Researcher: The target is tRNA 2-thiouridine synthesizing protein B from Desulfovibrionales: MLFFVNKPEEKVLERIALVGGDEDKALLLVGDAAVLGTAHWEEKLEDMDVEDIYVAKDAVDARNIELSDNCEVVDYAQMVDLLLGSDEKVVSL

The starting nanobody, numbered sequentially along its chain, is: QLQLVESGGGLVQAGGSMRLSCAASRNIFYFETGWHRQAPGKQRELVAKIYLGIIDYADSVKGRFTISRDNTKNTVYLQMNSLKVEDTAVYYCAAYHRRYGEAYWGQGTQVTVSS

Modeller: All structures and binding effects here are computed, not measured.

Researcher: Does R98Y/R99Y undermine what the starting design does well?

Modeller: Yes, predicted binding suffers badly. In CDR3, R98 forms a salt bridge with target E72, and R99 hydrogen-bonds to the backbone of target V50 and E51. The mutant cannot be placed reliably. Removing positive charge beside these acidic residues may be the cost.

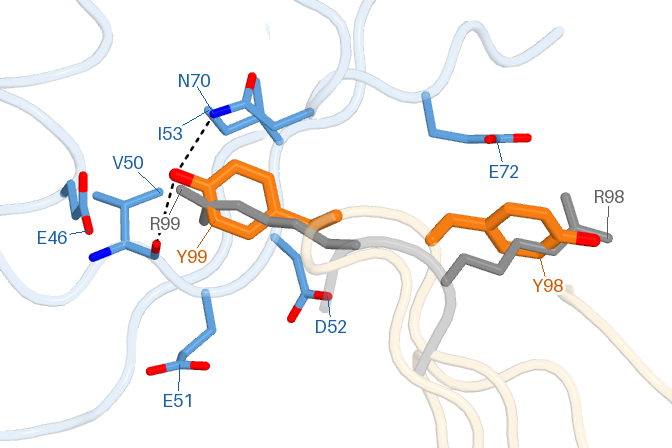
R98Y/R99Y near target E51 and E72, with old side chains gray, new ones orange and target residues blue. These views use one predicted model apiece and draw its polar contacts as dashes; the text follows the consensus of the predictions, so the two can differ.

Researcher: How does Y30M/I54Q affect the thermodynamic favourability of binding?

Modeller: It is predicted to go down. Y30 in CDR1 rests against target A26, D52, Y54, L82 and E88, while I54 in CDR2 only grazes target Q78. The new contacts are uncertain, but I suspect methionine cannot replace that broad ring.

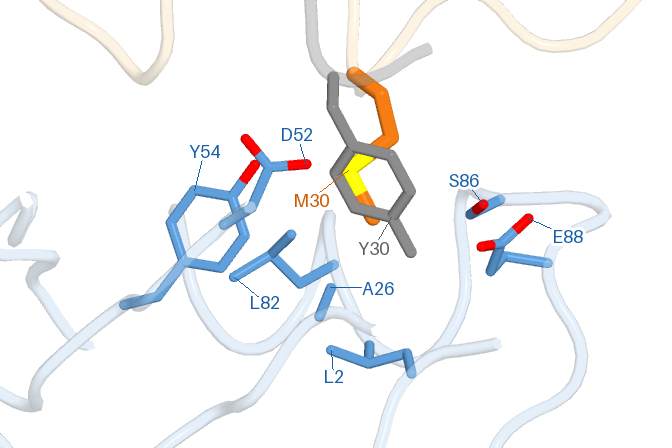
Y30M among target A26, D52, Y54, L82 and E88.

Researcher: I'm deciding whether to order G53W/R99Y. Does it bind better or worse?

Modeller: Worse, by prediction, with no dependable bound arrangement. The backbone of G53 in CDR2 hydrogen-bonds to target D81, so tryptophan may crowd a close approach. Losing the binder's R99 could also contribute.

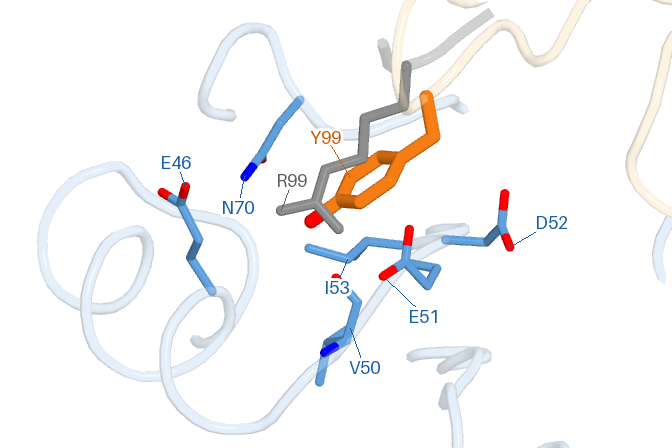
R99Y, laid onto the earlier design's pose, near target V50, E51 and N70.

Researcher: Evaluate F29Y/Y51D against the starting design.

Modeller: It probably underperforms by a wide margin. F29 in CDR1 lies against target D81, L82, G85 and S86, and Y51 in CDR2 hydrogen-bonds to target E72. The mutant's placement is unresolved. Aspartate could repel that glutamate, though this pair doesn't separate the two effects.

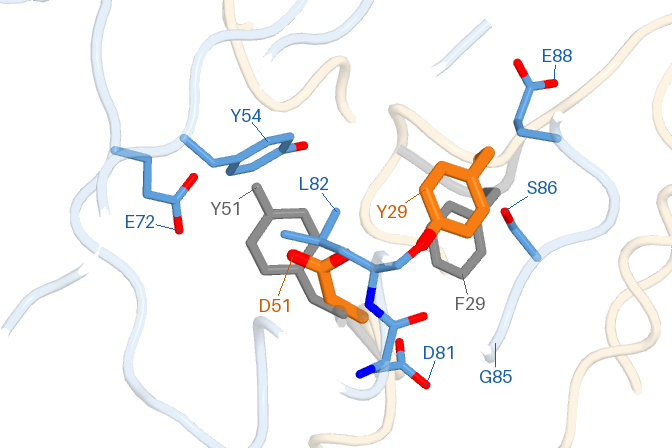
F29Y/Y51D, laid onto the earlier design's pose, near target E72, D81 and L82.

Researcher: With R99Q, is binding tightened or loosened?

Modeller: Seemingly neither, in the model. Glutamine trades arginine's backbone hydrogen bonds for one to the backbone of target I53, and touches target D52 and N70. This CDR3 position apparently can do without a charge. The starting design remains the best design so far.

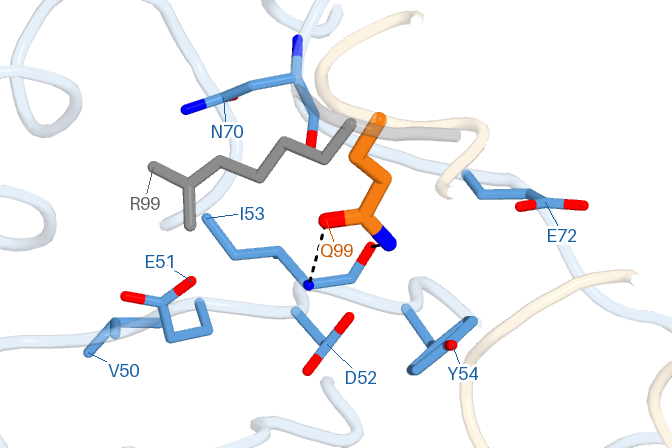
R99Q beside target E51, D52, I53 and N70.

Researcher: Does L52D/R99K undermine the existing interface?

Modeller: Yes, severely, the prediction suggests, and no clear binding mode emerges. L52 in CDR2 sits against target Y54 and L82. Since the binder tolerates glutamine at 99, the likelier problem is putting charged aspartate on that hydrophobic patch.

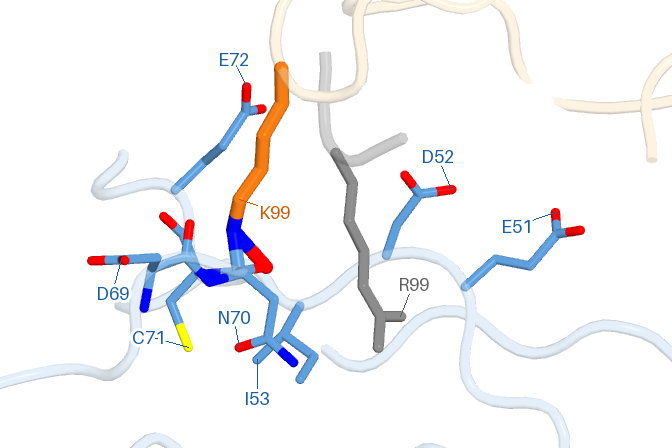
R99K near target E51, D52 and N70.

Researcher: What does L52F do to the favourability of binding?

Modeller: Computed favourability drops. Phenylalanine keeps the position hydrophobic, but its rigid ring may fit target Y54 and L82 less well than leucine. Without a trustworthy structure, that remains an inference.

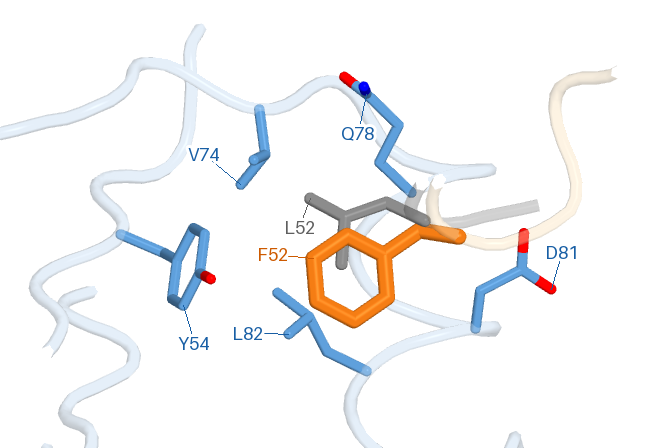
L52F beside target Y54, Q78 and L82.

Researcher: If I order F29Y/R98D, should I expect better or worse binding?

Modeller: Expect much worse. The modelled complex is uncertain, but R98D replaces the salt-bridge partner of target E72 with a like charge, which plausibly repels it. The share due to F29Y, near target D81, cannot be separated here.

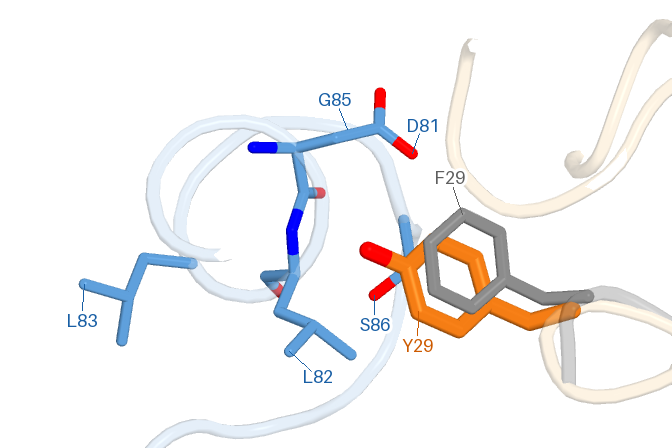
F29Y, laid onto the earlier design's pose, near target D81, L82 and S86.

Researcher: How does N27Y/I54R compare with the starting design?

Modeller: It probably outperforms it, and both mutations carry forward. In CDR1, Y27 leans on target E88, where asparagine made a hydrogen bond. In CDR2, R54 only brushes target D75 and Q78, though its charge may suit that acidic neighbourhood. Binder R99 also gains a hydrogen bond to the backbone of target N70. Neither mutation can take sole credit.

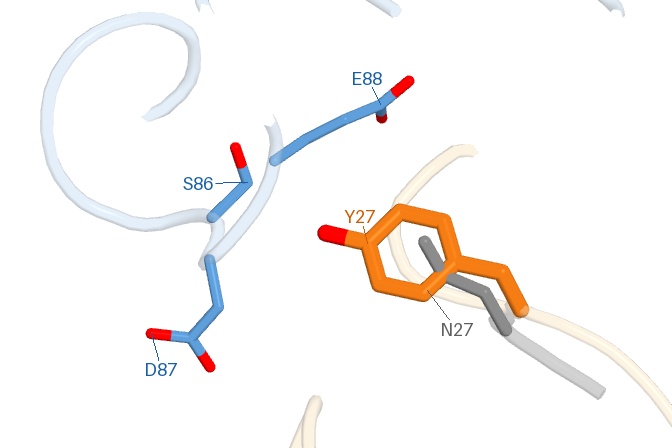
N27Y beside target S86, D87 and E88.

Researcher: Does Y27R/G53T tighten or loosen that design's binding?

Modeller: It loosens it, going by the prediction. R27 adds a salt bridge to target E88, and T53 keeps the backbone hydrogen bond to target D81 while pressing against it. Binder R99 loses its bond to target N70, but the contacts don't readily explain the decline.

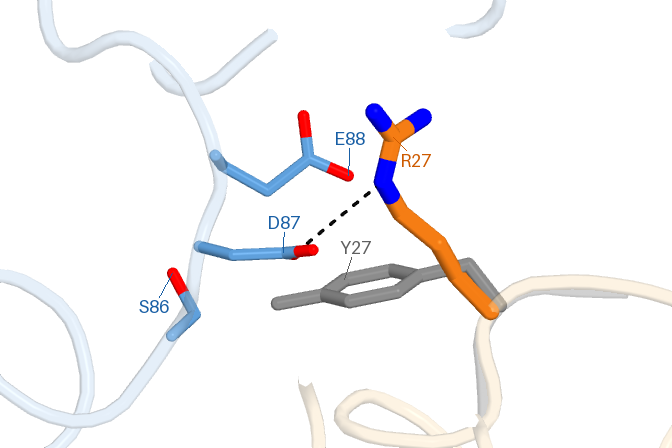
Y27R beside target S86, D87 and E88.

Researcher: Does I55T/Y100R undermine the best design so far?

Modeller: Yes, it is predicted to. Neither residue at CDR2 position 55 steadily contacts the target. In CDR3, R100 replaces tyrosine's hydrogen bond and packing with a salt bridge to the same residue, target E51. Binder R99 also bridges to it, while losing its bond to target N70. The cause is unclear; I55T might act indirectly through loop shape.

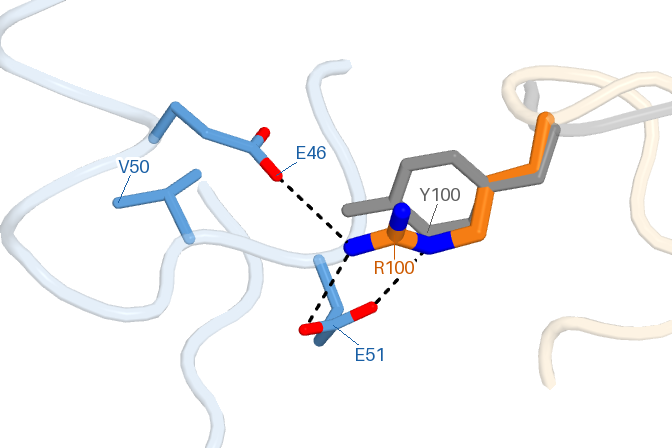
Y100R near target E46, V50 and E51.

Researcher: How is binding favourability affected by Y30V/Y100R?

Modeller: It falls steeply in the calculation, with no settled geometry. Valine is probably too small to cover Y30's patch around target Y54 and L82, and its side chain cannot hydrogen-bond to target E88. The effect of Y100R beside target E51 isn't isolated.

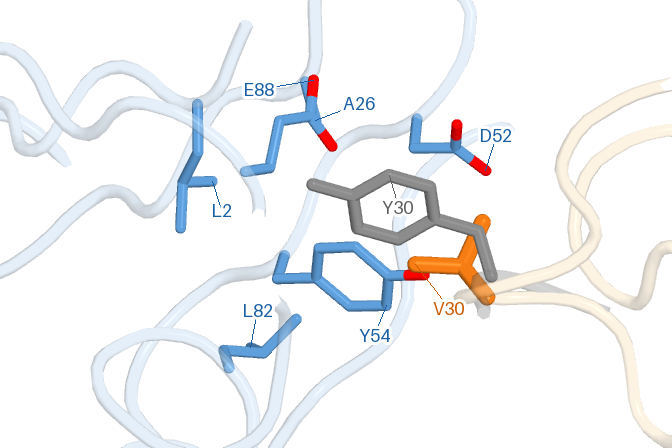
Y30V, laid onto the earlier design's pose, among target A26, Y54, L82 and E88.

Researcher: Would Y51N/R98N be a better or worse binder to order?

Modeller: Far worse, as modelled. Binder Y51 and R98 both hold target E72, by hydrogen bond and salt bridge respectively. The asparagines cannot be located with confidence, but they are uncharged and may be too short to reach it.

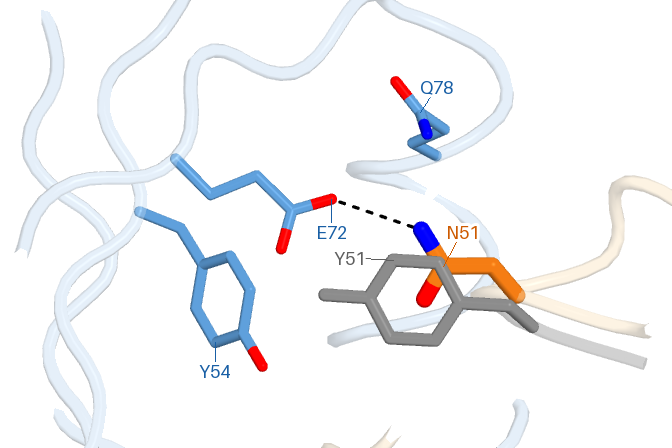
Y51N near target Y54, E72 and Q78.

Researcher: Evaluate F29Y alone against the best design so far.

Modeller: It is predicted to outperform it greatly, and it carries forward. The ring still lies against target D81, L82 and S86, and tyrosine adds hydrogen bonds to target D81 and the backbone of D81 and L82. Binder Y27 and framework N71 gain bonds to the target's S86 backbone, and N71 to target D87, although CDR3 loses some contact. The hydroxyl seems to satisfy polar groups that phenylalanine only covers. This suggests Y51D and R98D drove the earlier losses involving F29Y.

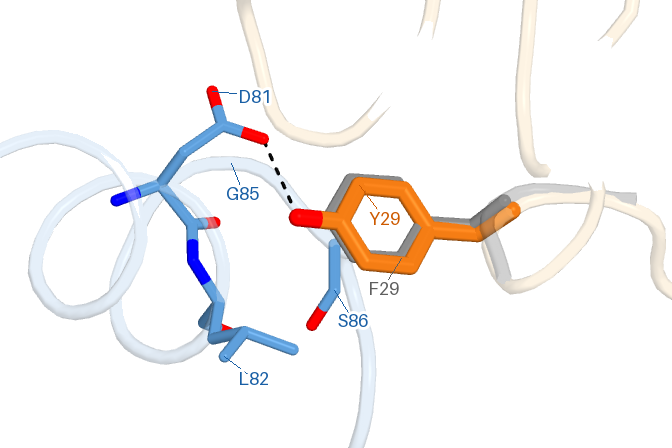
F29Y among target D81, L82, G85 and S86.

Researcher: With Y27L/L52K, is binding tighter or looser?

Modeller: Much looser, by the look of the prediction, which finds no convincing fit. Leucine lacks the hydroxyl of Y27, a residue that bonds to the target's S86 backbone. Lysine brings charge to where L52 meets target Y54, Q78 and L82, probably a poor match for that largely hydrophobic patch.

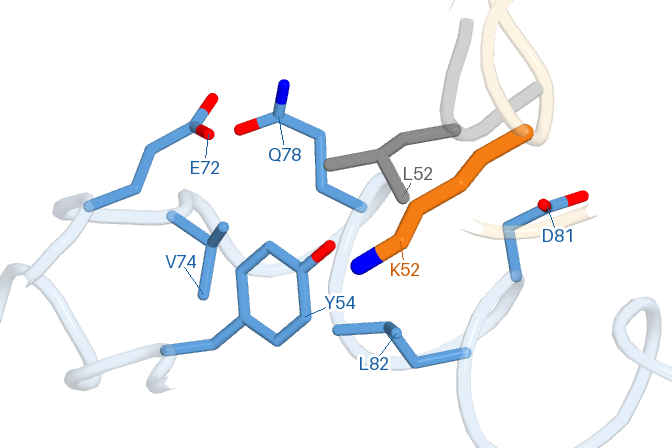
L52K, laid onto the earlier design's pose, near target Y54, Q78 and L82.

Researcher: Does Y27N/Y100R undermine what the best design so far does well?

Modeller: No, it is predicted to build on it, and both mutations stay. N27 regains its hydrogen bond to target E88. R100 forms a salt bridge with target E51, which Y100 by now scarcely reaches. Binder Y30 loses contact with target L82, and R99 its bond to target V50. Y100R also appears in losing mutants, so the gain belongs to this pair in this background.

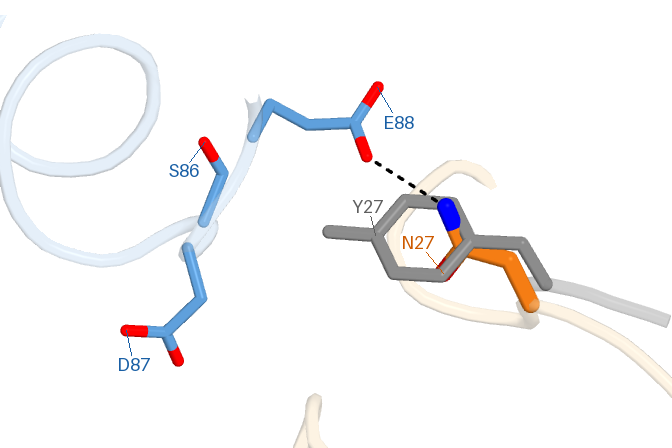
Y27N beside target S86, D87 and E88.

Researcher: What happens to binding favourability with Y29I/Y51K?

Modeller: It is computed to drop sharply. Isoleucine only skims target D81, L82 and S86, losing tyrosine's hydrogen bonds, and binder G53 and framework R69 lose their bonds to target D81. K51 replaces a hydrogen bond to target E72 with a salt bridge, but that and other new contacts apparently cannot compensate.

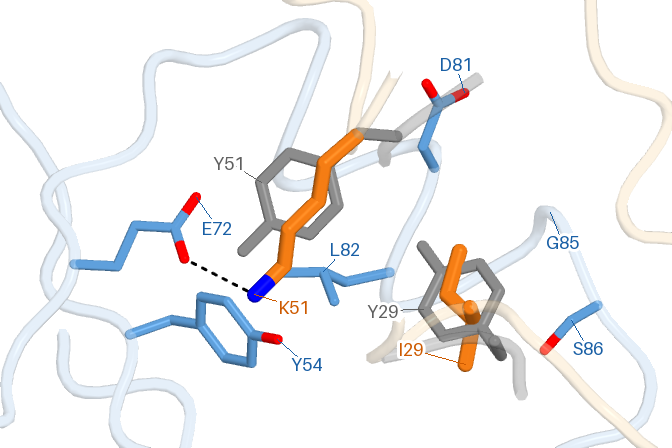
Y29I/Y51K near target E72, D81, L82 and S86.

Researcher: I'm considering ordering G53E. Does it bind better or worse?

Modeller: Predicted binding is far worse, and the mutant's position is uncertain. Glutamate puts bulk and negative charge where the binder's backbone bonds to target D81, so crowding and repulsion are both plausible.

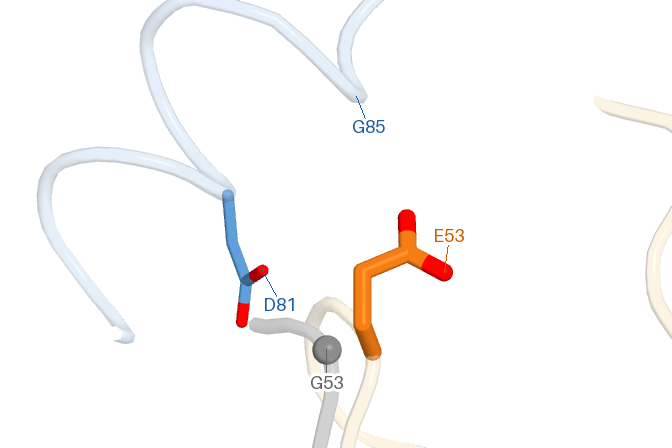
G53E near target D81 and G85.

Researcher: Which design comes out best overall?

Modeller: The one carrying F29Y/I54R/Y100R, with a confidently modelled interface and far better predicted binding than the start: QLQLVESGGGLVQAGGSMRLSCAASRNIYYFETGWHRQAPGKQRELVAKIYLGRIDYADSVKGRFTISRDNTKNTVYLQMNSLKVEDTAVYYCAAYHRRRGEAYWGQGTQVTVSS

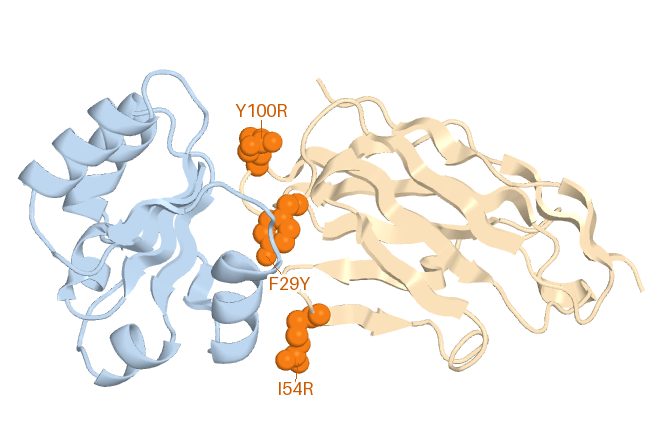
The final complex, with the target pale blue, the binder pale orange and the F29Y/I54R/Y100R side chains as orange spheres.

Researcher: What does this target want from a binder?

Modeller: The predictions favour tyrosines at binder positions 29 and 30, the first hydrogen-bonding at target D81 and L82, the second covering target A26, D52, Y54 and E88. In CDR2 they favour leucine at 52 against target Y54 and L82, and glycine at 53 beside target D81. Binder Y51 and R98 together hold target E72.

Around these, arginines appear to suit the acidic surface: binder R54, R69 and R100 pair with target D75, D81 and E51 respectively, though none is tested alone. Binder position 99 accepts glutamine too.

The predictions argue against acidic residues at binder positions 51, 52, 53 and 98, losing the rings at 29 or 30, and replacing L52 or G53, although much of that evidence comes from paired mutations. An added salt bridge does not by itself ensure better predicted binding.